A nanobody against a Roseomonas phage tail assembly chaperone

The target is the phage tail assembly chaperone protein (E, or 41 or 14) from Roseomonas, or possibly one domain of it.

Target sequence: MHDDDAILDVDVIEEIPPKRINFPAIEFAGKKYDRLVLRSPTAQALDEAEAKSVQSTSIAGAVHLIHRVSGLPLGVCLQLDPRVLHLAGAYFERFTPPAPKAGGDA

Starting nanobody, numbered sequentially along the chain: QVQLVESGGGLVQAGGSLRLSCAASGSSLTIHIAGWYRQAPGKQRELVATILSDGSTYYADSVKGRFTISRDNAKNTVYLQMNSLKPEDTAVYYCRHLISYRGPLDYYWGQGTQVTVSS

Computed backbone of the complex, before any changes:
């Protein structure tokens, strides 16, 4: 009946739902893979992906992040259709800070 | 238009070496993921090796320690050095790259080059 009166102002972080992406089967190491599920990445996974994006390209960062949060083998992630990479990237942008501007409006 | 052209295949005795090349023709392109695949008769095509633009690599277990993928960005060319070749390495080898040059990313395939390893 009684709530904890010492906590009167509570913020709740709503979980962003997991995203499933289906794709034509990829054969890898004797198994077939035709879907992945993305969940909220940890701060560590985001930091790792950002470091890879700075060192290389956003593609390398995206592949790393998908590998970390989906549980797919790296060999499968390296074969994903670009549209899968795009959909995953859009999902992950909900968790990353905005990139610094390049100096002008697009 | 981007075209990938493989070369360097041929017939070699077991224990020998071959070096495959995949030249990408086109101006102002970026190869994001470079990969070599192979397909033996009656088998599914399989990923053999990958190299990303940051130089990180992936190898199928069946070729680890024997094959080395590398890239020369100035020439838009990707190589596969194949050492200690075995008869089970006999296949058509294809390069497949994720490329951007003028619009969305897409995969491009080469036509393939035959590698035959005799015992």
């Amino acid at each position: 009946m009684h709530d904890d009166d010492a906590i009167l102002d509570v913020d709740v972080i709503e979980e962003i739902p997991p995203k499933r992406i289906n794709f034509p089967a990829i054969e890898f190491a004797g198994k077939k893979y035709d879907r992945l599920v993305l969940r909220s990445p940890t701060a560590q996974a985001l930091d790792e992906a950002e470091a890879k994006s700075v060192q290389s390209t956003s593609i390398a960062g995206a592949v790393h992040l998908i590998h970390r949060v989906s549980g797919l083998p790296l060999g499968v992630c390296l074969q994903l259709d670009p549209r899968v990479l795009h959909l995953a990237g859009a999902y992950f942008e909900r968790f990353t800070p905005p990139a610094p501007k390049a100096g002008g409006d697009a | 238009q981007v075209q990938l052209v493989e070369s360097g295949g041929g017939l070699v005795q077991a224990g020998g070496s071959l070096r495959l090349s995949c030249a990408a023709s086109g101006s102002s392109l970026t190869i994001h993921i470079a990969g070599w695949y192979r397909q033996a008769p009656g088998k599914q095509r399989e990923l053999v090796a990958t190299i990303l633009s940051d130089g990180s690599t992936y190898y199928a277990d069946s070729v680890k320690g024997r094959f080395t993928i590398s890239r020369d960005n100035a020439k838009n060319t990707v190589y596969l050095q194949m050492n200690s070749l075995k008869p089970e390495d006999t296949a058509v080898y294809y390069c497949r790259h994720l490329i951007s040059y003028r619009g969305p990313l897409d995969y491009y395939w080469g036509q393939g080059t035959q590698v035959t390893v005799s015992s």

All structures and binding effects described here are computed predictions, and none has been measured.

The first mutant, S53F in the binder's CDR2, is predicted to strengthen binding. The serine's hydrogen bond to target S56 gives way to a ring lying against target T57. Binder H32 also gains packing and a hydrogen bond with T57, and binder S56 bonds to target K52, so the ring may help seat its neighbors. This mutant becomes the template, the best design so far, on which new replacements are made and judged.

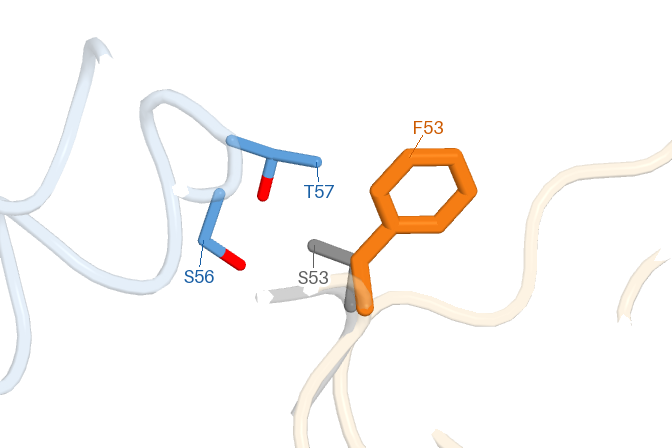
Binder S53F beside target S56 and T57, with the old side chain gray, the new one orange and target residues blue. Throughout, dashed lines are the polar contacts of just the one model drawn; a bond that most other predictions lack is treated as absent in the text.

S28I+H32Y+D106G underperforms the template in silico. Tyrosine at binder position 32 still rests on target T57 and I59 but lacks the histidine's hydrogen bond to T57, and binder D54 loses its backbone bond to target S56. The other replaced positions make little or no contact, which points toward H32Y without isolating it.

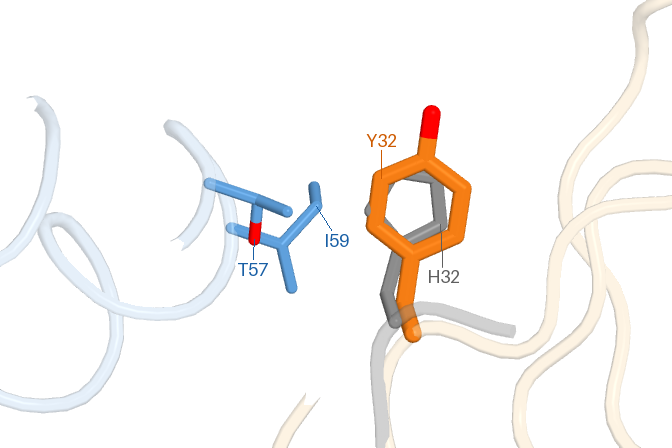
Binder H32Y with target T57 and I59.

With F53L, predicted affinity falls. Leucine still meets target T57, but the hydrogen bonds from binder H32 and S56 disappear, as does the packing of binder Y107 on target Q79. Hydrophobicity alone seems insufficient here, and a flat ring may better support the surrounding contacts.

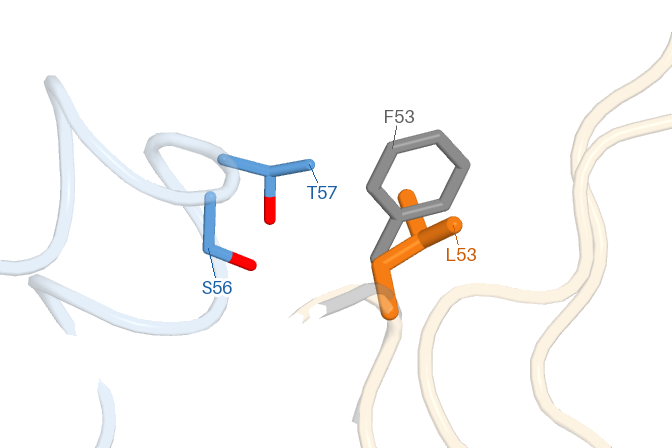
Binder F53L with target S56 and T57.

R96Y+D106S, in CDR3, is predicted to weaken binding greatly. The original side chains only graze target Q79 and P82, respectively, and the new ones make no lasting contact. Binder I33, L98 and Y107 lose packing on target I59, P82 and Q79, suggesting a wider disturbance that either replacement could cause.

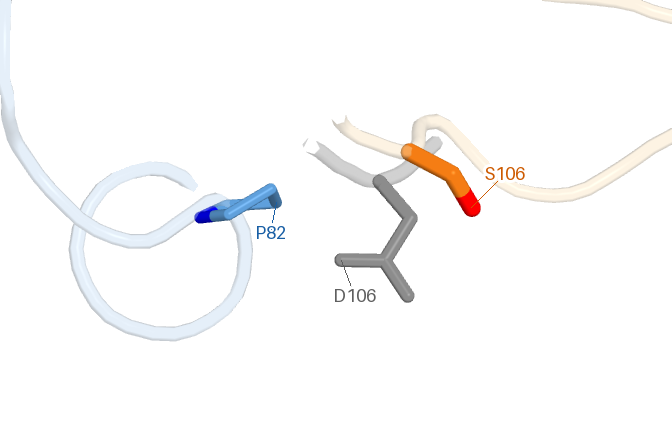
Binder D106S near target P82.

Predicted binding is essentially unchanged by S100E+D106G, and the template stays. Binder position 100 has no stable contact either way, while glycine gives up a marginal touch on target P82. A hydrogen bond from binder Y107 to the backbone of target L78 also goes, at no apparent net cost.

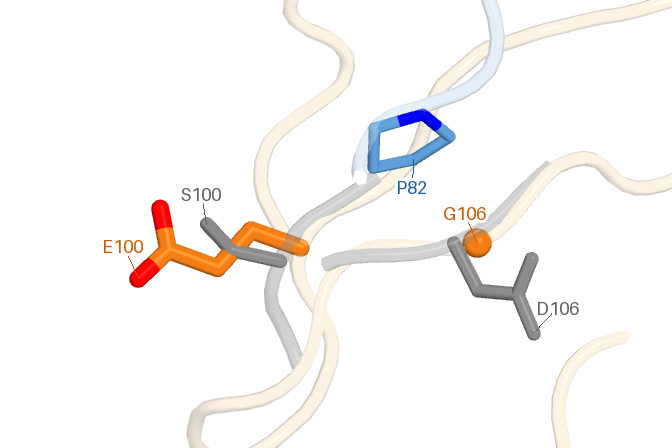
Binder D106G and S100E with target P82.

For S56F+Y58E+R96H, the predicted effect is strongly negative. No reliable bound arrangement emerges, so only the old contacts offer clues. Binder S56 bonds to target K52, and Y58 covers a largely nonpolar patch of target F28, L74, G75 and L78. A carboxylate would plausibly suit that patch poorly, although the three replacements cannot be separated.

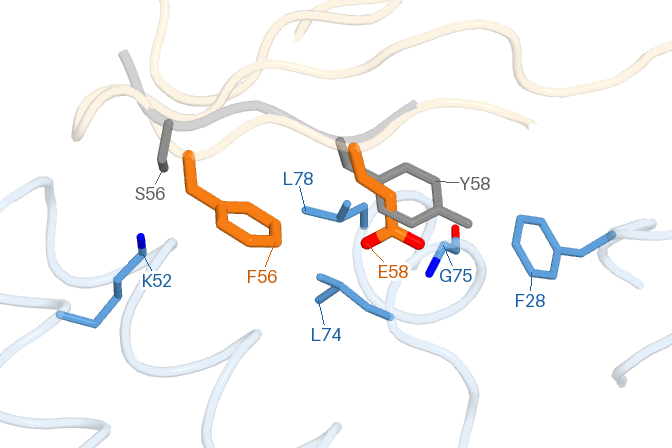
Binder Y58E and S56F, laid onto the template's pose, with target F28, K52, L74, G75 and L78.

Predicted affinity falls sharply with L52F+F53Y, and the binder cannot be placed with confidence. In the template, binder L52 lightly brushes target K52, S56, A60 and L78, while F53 rests on target T57. Added bulk may crowd this region, but the pair alone does not show which replacement is responsible.

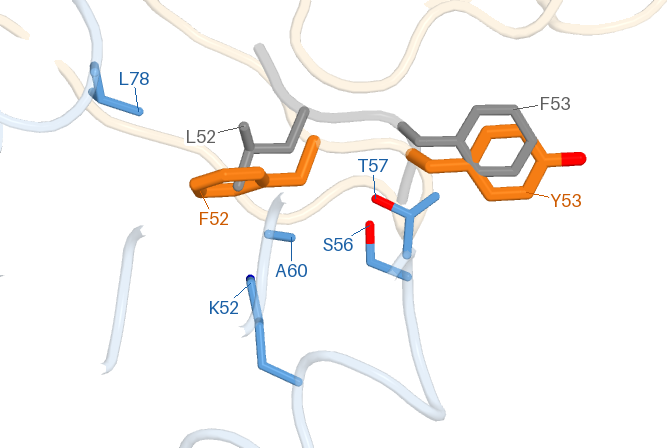
Binder L52F and F53Y with target K52, S56, T57, A60 and L78.

L52F alone greatly reduces predicted binding and again leaves the pose uncertain. It is thus sufficient to account for the preceding loss. Despite its light contacts, the leucine probably occupies a space that cannot accept a rigid, larger ring.

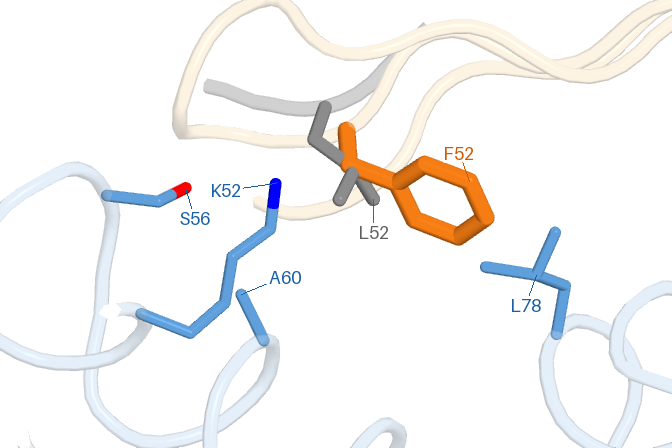
Binder L52F, laid onto the template's pose, with target K52, S56, A60 and L78.

Y58F+Y107I outperforms the template in silico and takes its place. Phenylalanine keeps the contacts with target F28, L74, G75 and L78, so the hydroxyl appears dispensable on this patch. Isoleucine retains only the packing on target P82, giving up the tyrosine's contacts with Q79 and L80 and its hydrogen bonds to the L78 and L80 backbone. Binder R96 gains a bond to the backbone of target Q79, which may compensate. Neither replacement can be credited separately.

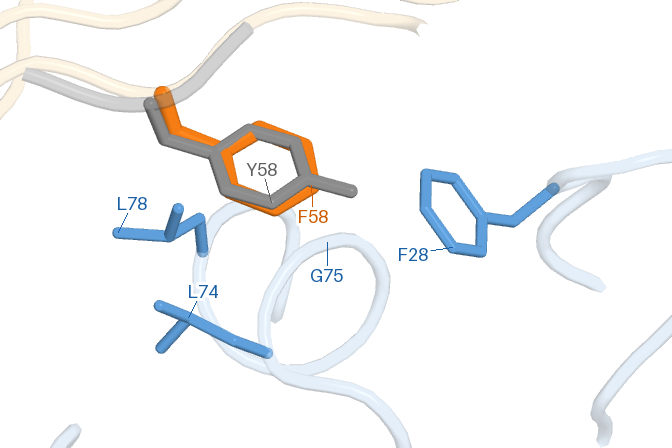
Binder Y58F with target F28, L74, G75 and L78.

The predicted effect of binder S56E is neutral, and it is not kept. A hydrogen bond to target K52 becomes a salt bridge, but binder D54 loses its own bridge to that lysine. One ion pair seems simply to substitute for another.

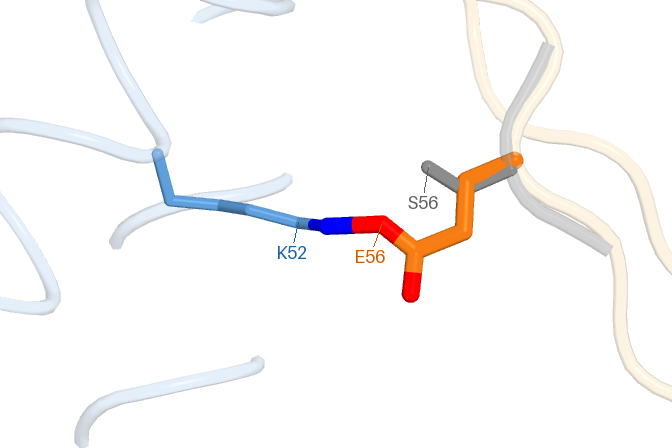
Binder S56E with target K52.

With S56D+L105P+I107Y, predicted affinity rises, and all three enter the template. Aspartate, shorter than glutamate, pairs with target K52 while binder D54 keeps its bridge. Proline only skims target I59 and P82, where leucine was packed, and the restored Y107 bonds to the backbone of target L80 and lies against L80 and P82. Binder F53 gains contact with target S56, and L98 with target I59, while T50 loses its packing on target L78 and R96 its bond to Q79. The shared lysine is an attractive explanation, though no mutant isolates it.

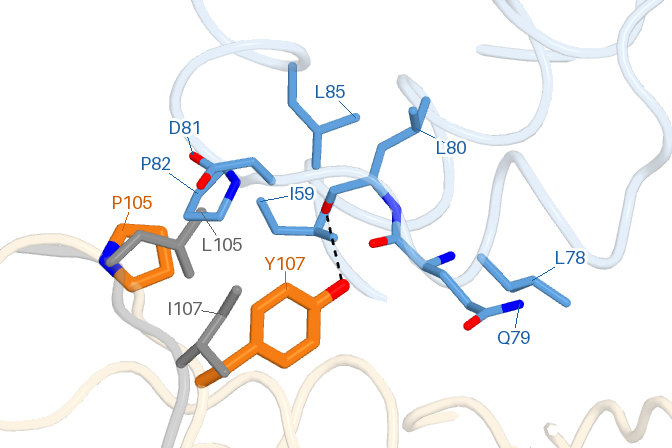
Binder I107Y and L105P with target I59, L78, Q79, L80, D81, P82 and L85.

F58V underperforms by a wide margin in silico. Valine reaches target L74 and L78 but no longer F28 or G75. New contacts from binder L47, L52 and Y107 do not make up the difference, suggesting that this patch needs the breadth of a ring.

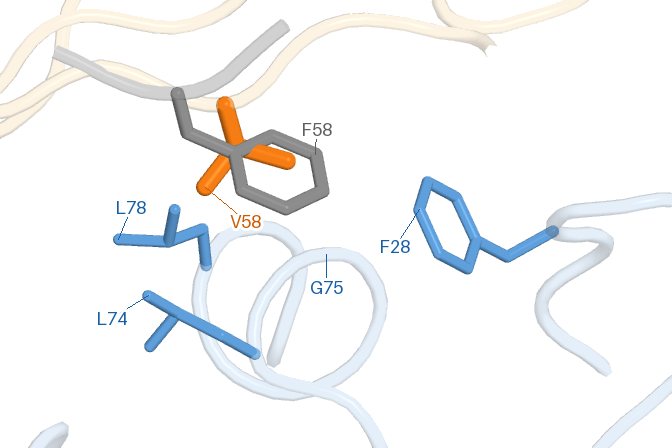
Binder F58V with target F28, L74, G75 and L78.

F53Y leaves predicted binding about the same, so the template retains phenylalanine. Tyrosine loses the packing on target S56 but holds that on T57. Together with the serine and leucine results, this suggests a preference for an aromatic ring, with or without a hydroxyl.

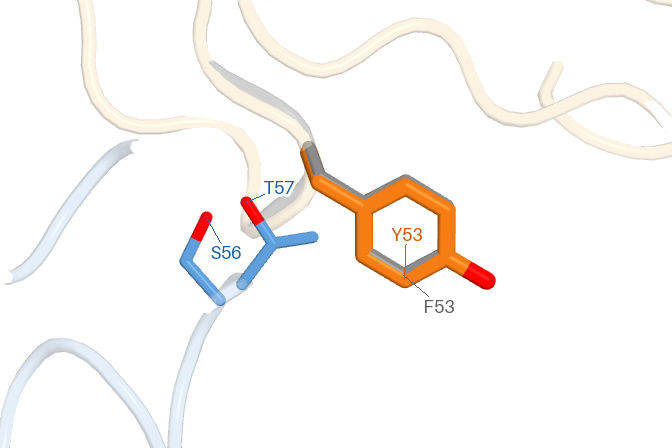
Binder F53Y with target S56 and T57.

D54Y is predicted to weaken binding severely. Tyrosine still lies against target Q55 and S56, but the salt bridge to K52, the hydrogen bond to Q55 and the backbone bond to S56 all vanish. Packing apparently cannot stand in for this polar network, even with binder D56 still available to the lysine.

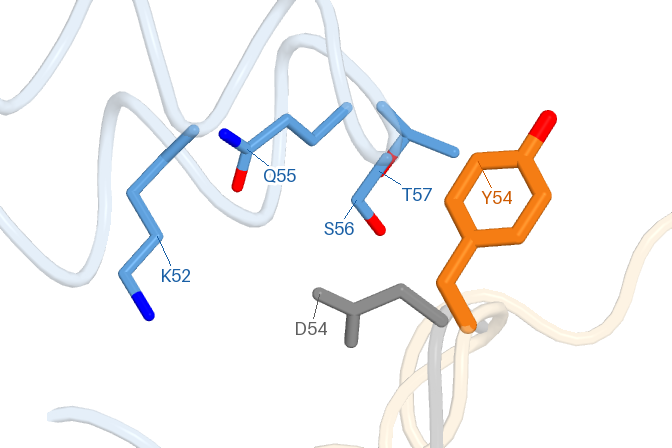
Binder D54Y with target K52, Q55, S56 and T57.

Predicted binding is much reduced in F53S+D54S+D106G. Both serines hydrogen-bond to target S56, but the ring on target T57 and the aspartate's links to K52 and Q55 are gone. Extra packing by binder T50 and L52 does not rescue the mutant. Since D106G appeared earlier in a neutral pair, the CDR2 replacements are the likelier cause.

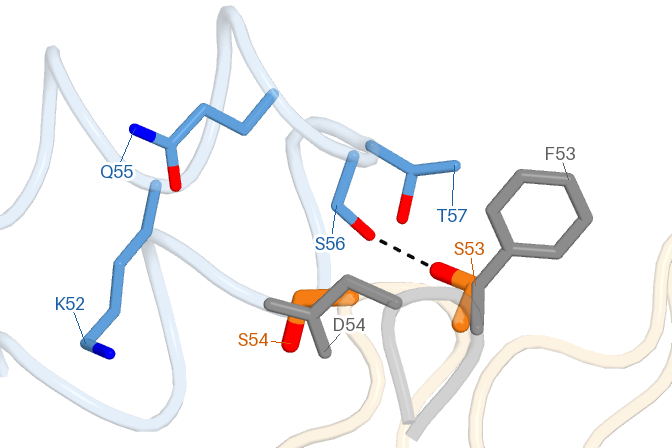
Binder D54S and F53S with target K52, Q55, S56 and T57.

T50S+L98I has a large negative predicted effect. Binder position 50 makes only glancing contact with target L78 either way, whereas isoleucine at 98 keeps target P82 but loses I59. Binder R96, P105 and Y107 gain contacts, so the contact changes do not readily explain so large a loss, and either replacement may contribute.

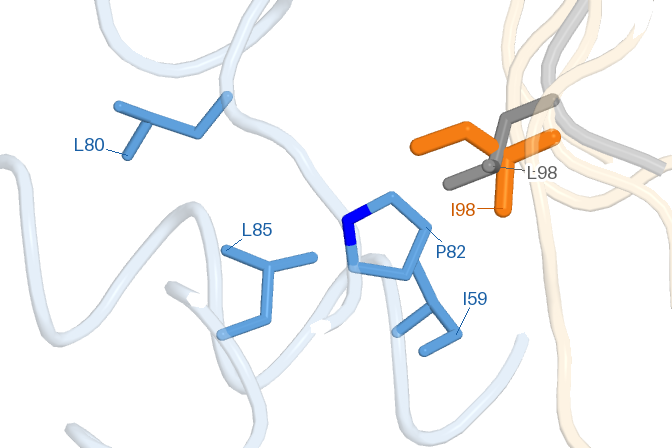
Binder L98I with target I59, L80, P82 and L85.

The best design overall is the standing template, which carries S53F+S56D+Y58F+L105P. It far outperforms the starting nanobody in silico, and its interface is predicted with confidence.

Final sequence: QVQLVESGGGLVQAGGSLRLSCAASGSSLTIHIAGWYRQAPGKQRELVATILFDGDTFYADSVKGRFTISRDNAKNTVYLQMNSLKPEDTAVYYCRHLISYRGPPDYYWGQGTQVTVSS

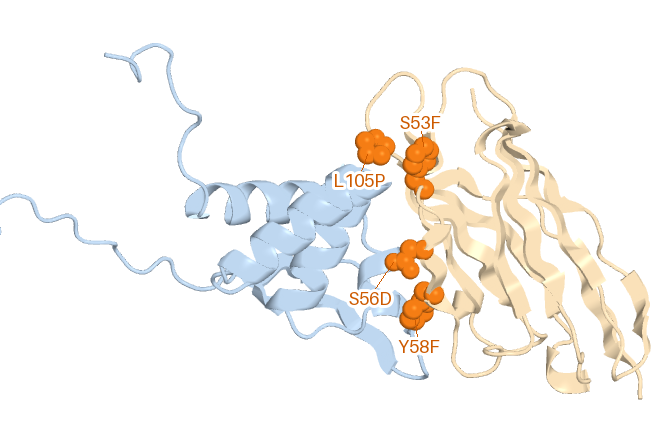
The whole final complex, with the target pale blue, the binder pale orange and side chains that differ from the start as orange spheres.

The predictions favor a binder whose CDR2 combines rings with short acids. Position 53 suits phenylalanine or tyrosine against target T57, and position 58 a broad aromatic side chain over target F28, L74, G75 and L78. Aspartate at 54 engages target K52, Q55 and S56, and in the best design a second aspartate at 56 shares the lysine. Around this core, binder H32 bonds to target T57, I33 covers target I59 and L78, framework Y37 and L47 meet target Q79, L98 spans target I59 and P82, and Y107 lies on target L80 and P82.

The predictions disfavor phenylalanine at binder position 52, serine or leucine at 53, loss of the acid at 54 and valine at 58. Replacements at binder H32, T50, R96 and L98 also call for caution, although their predicted costs appear only in combination with other changes.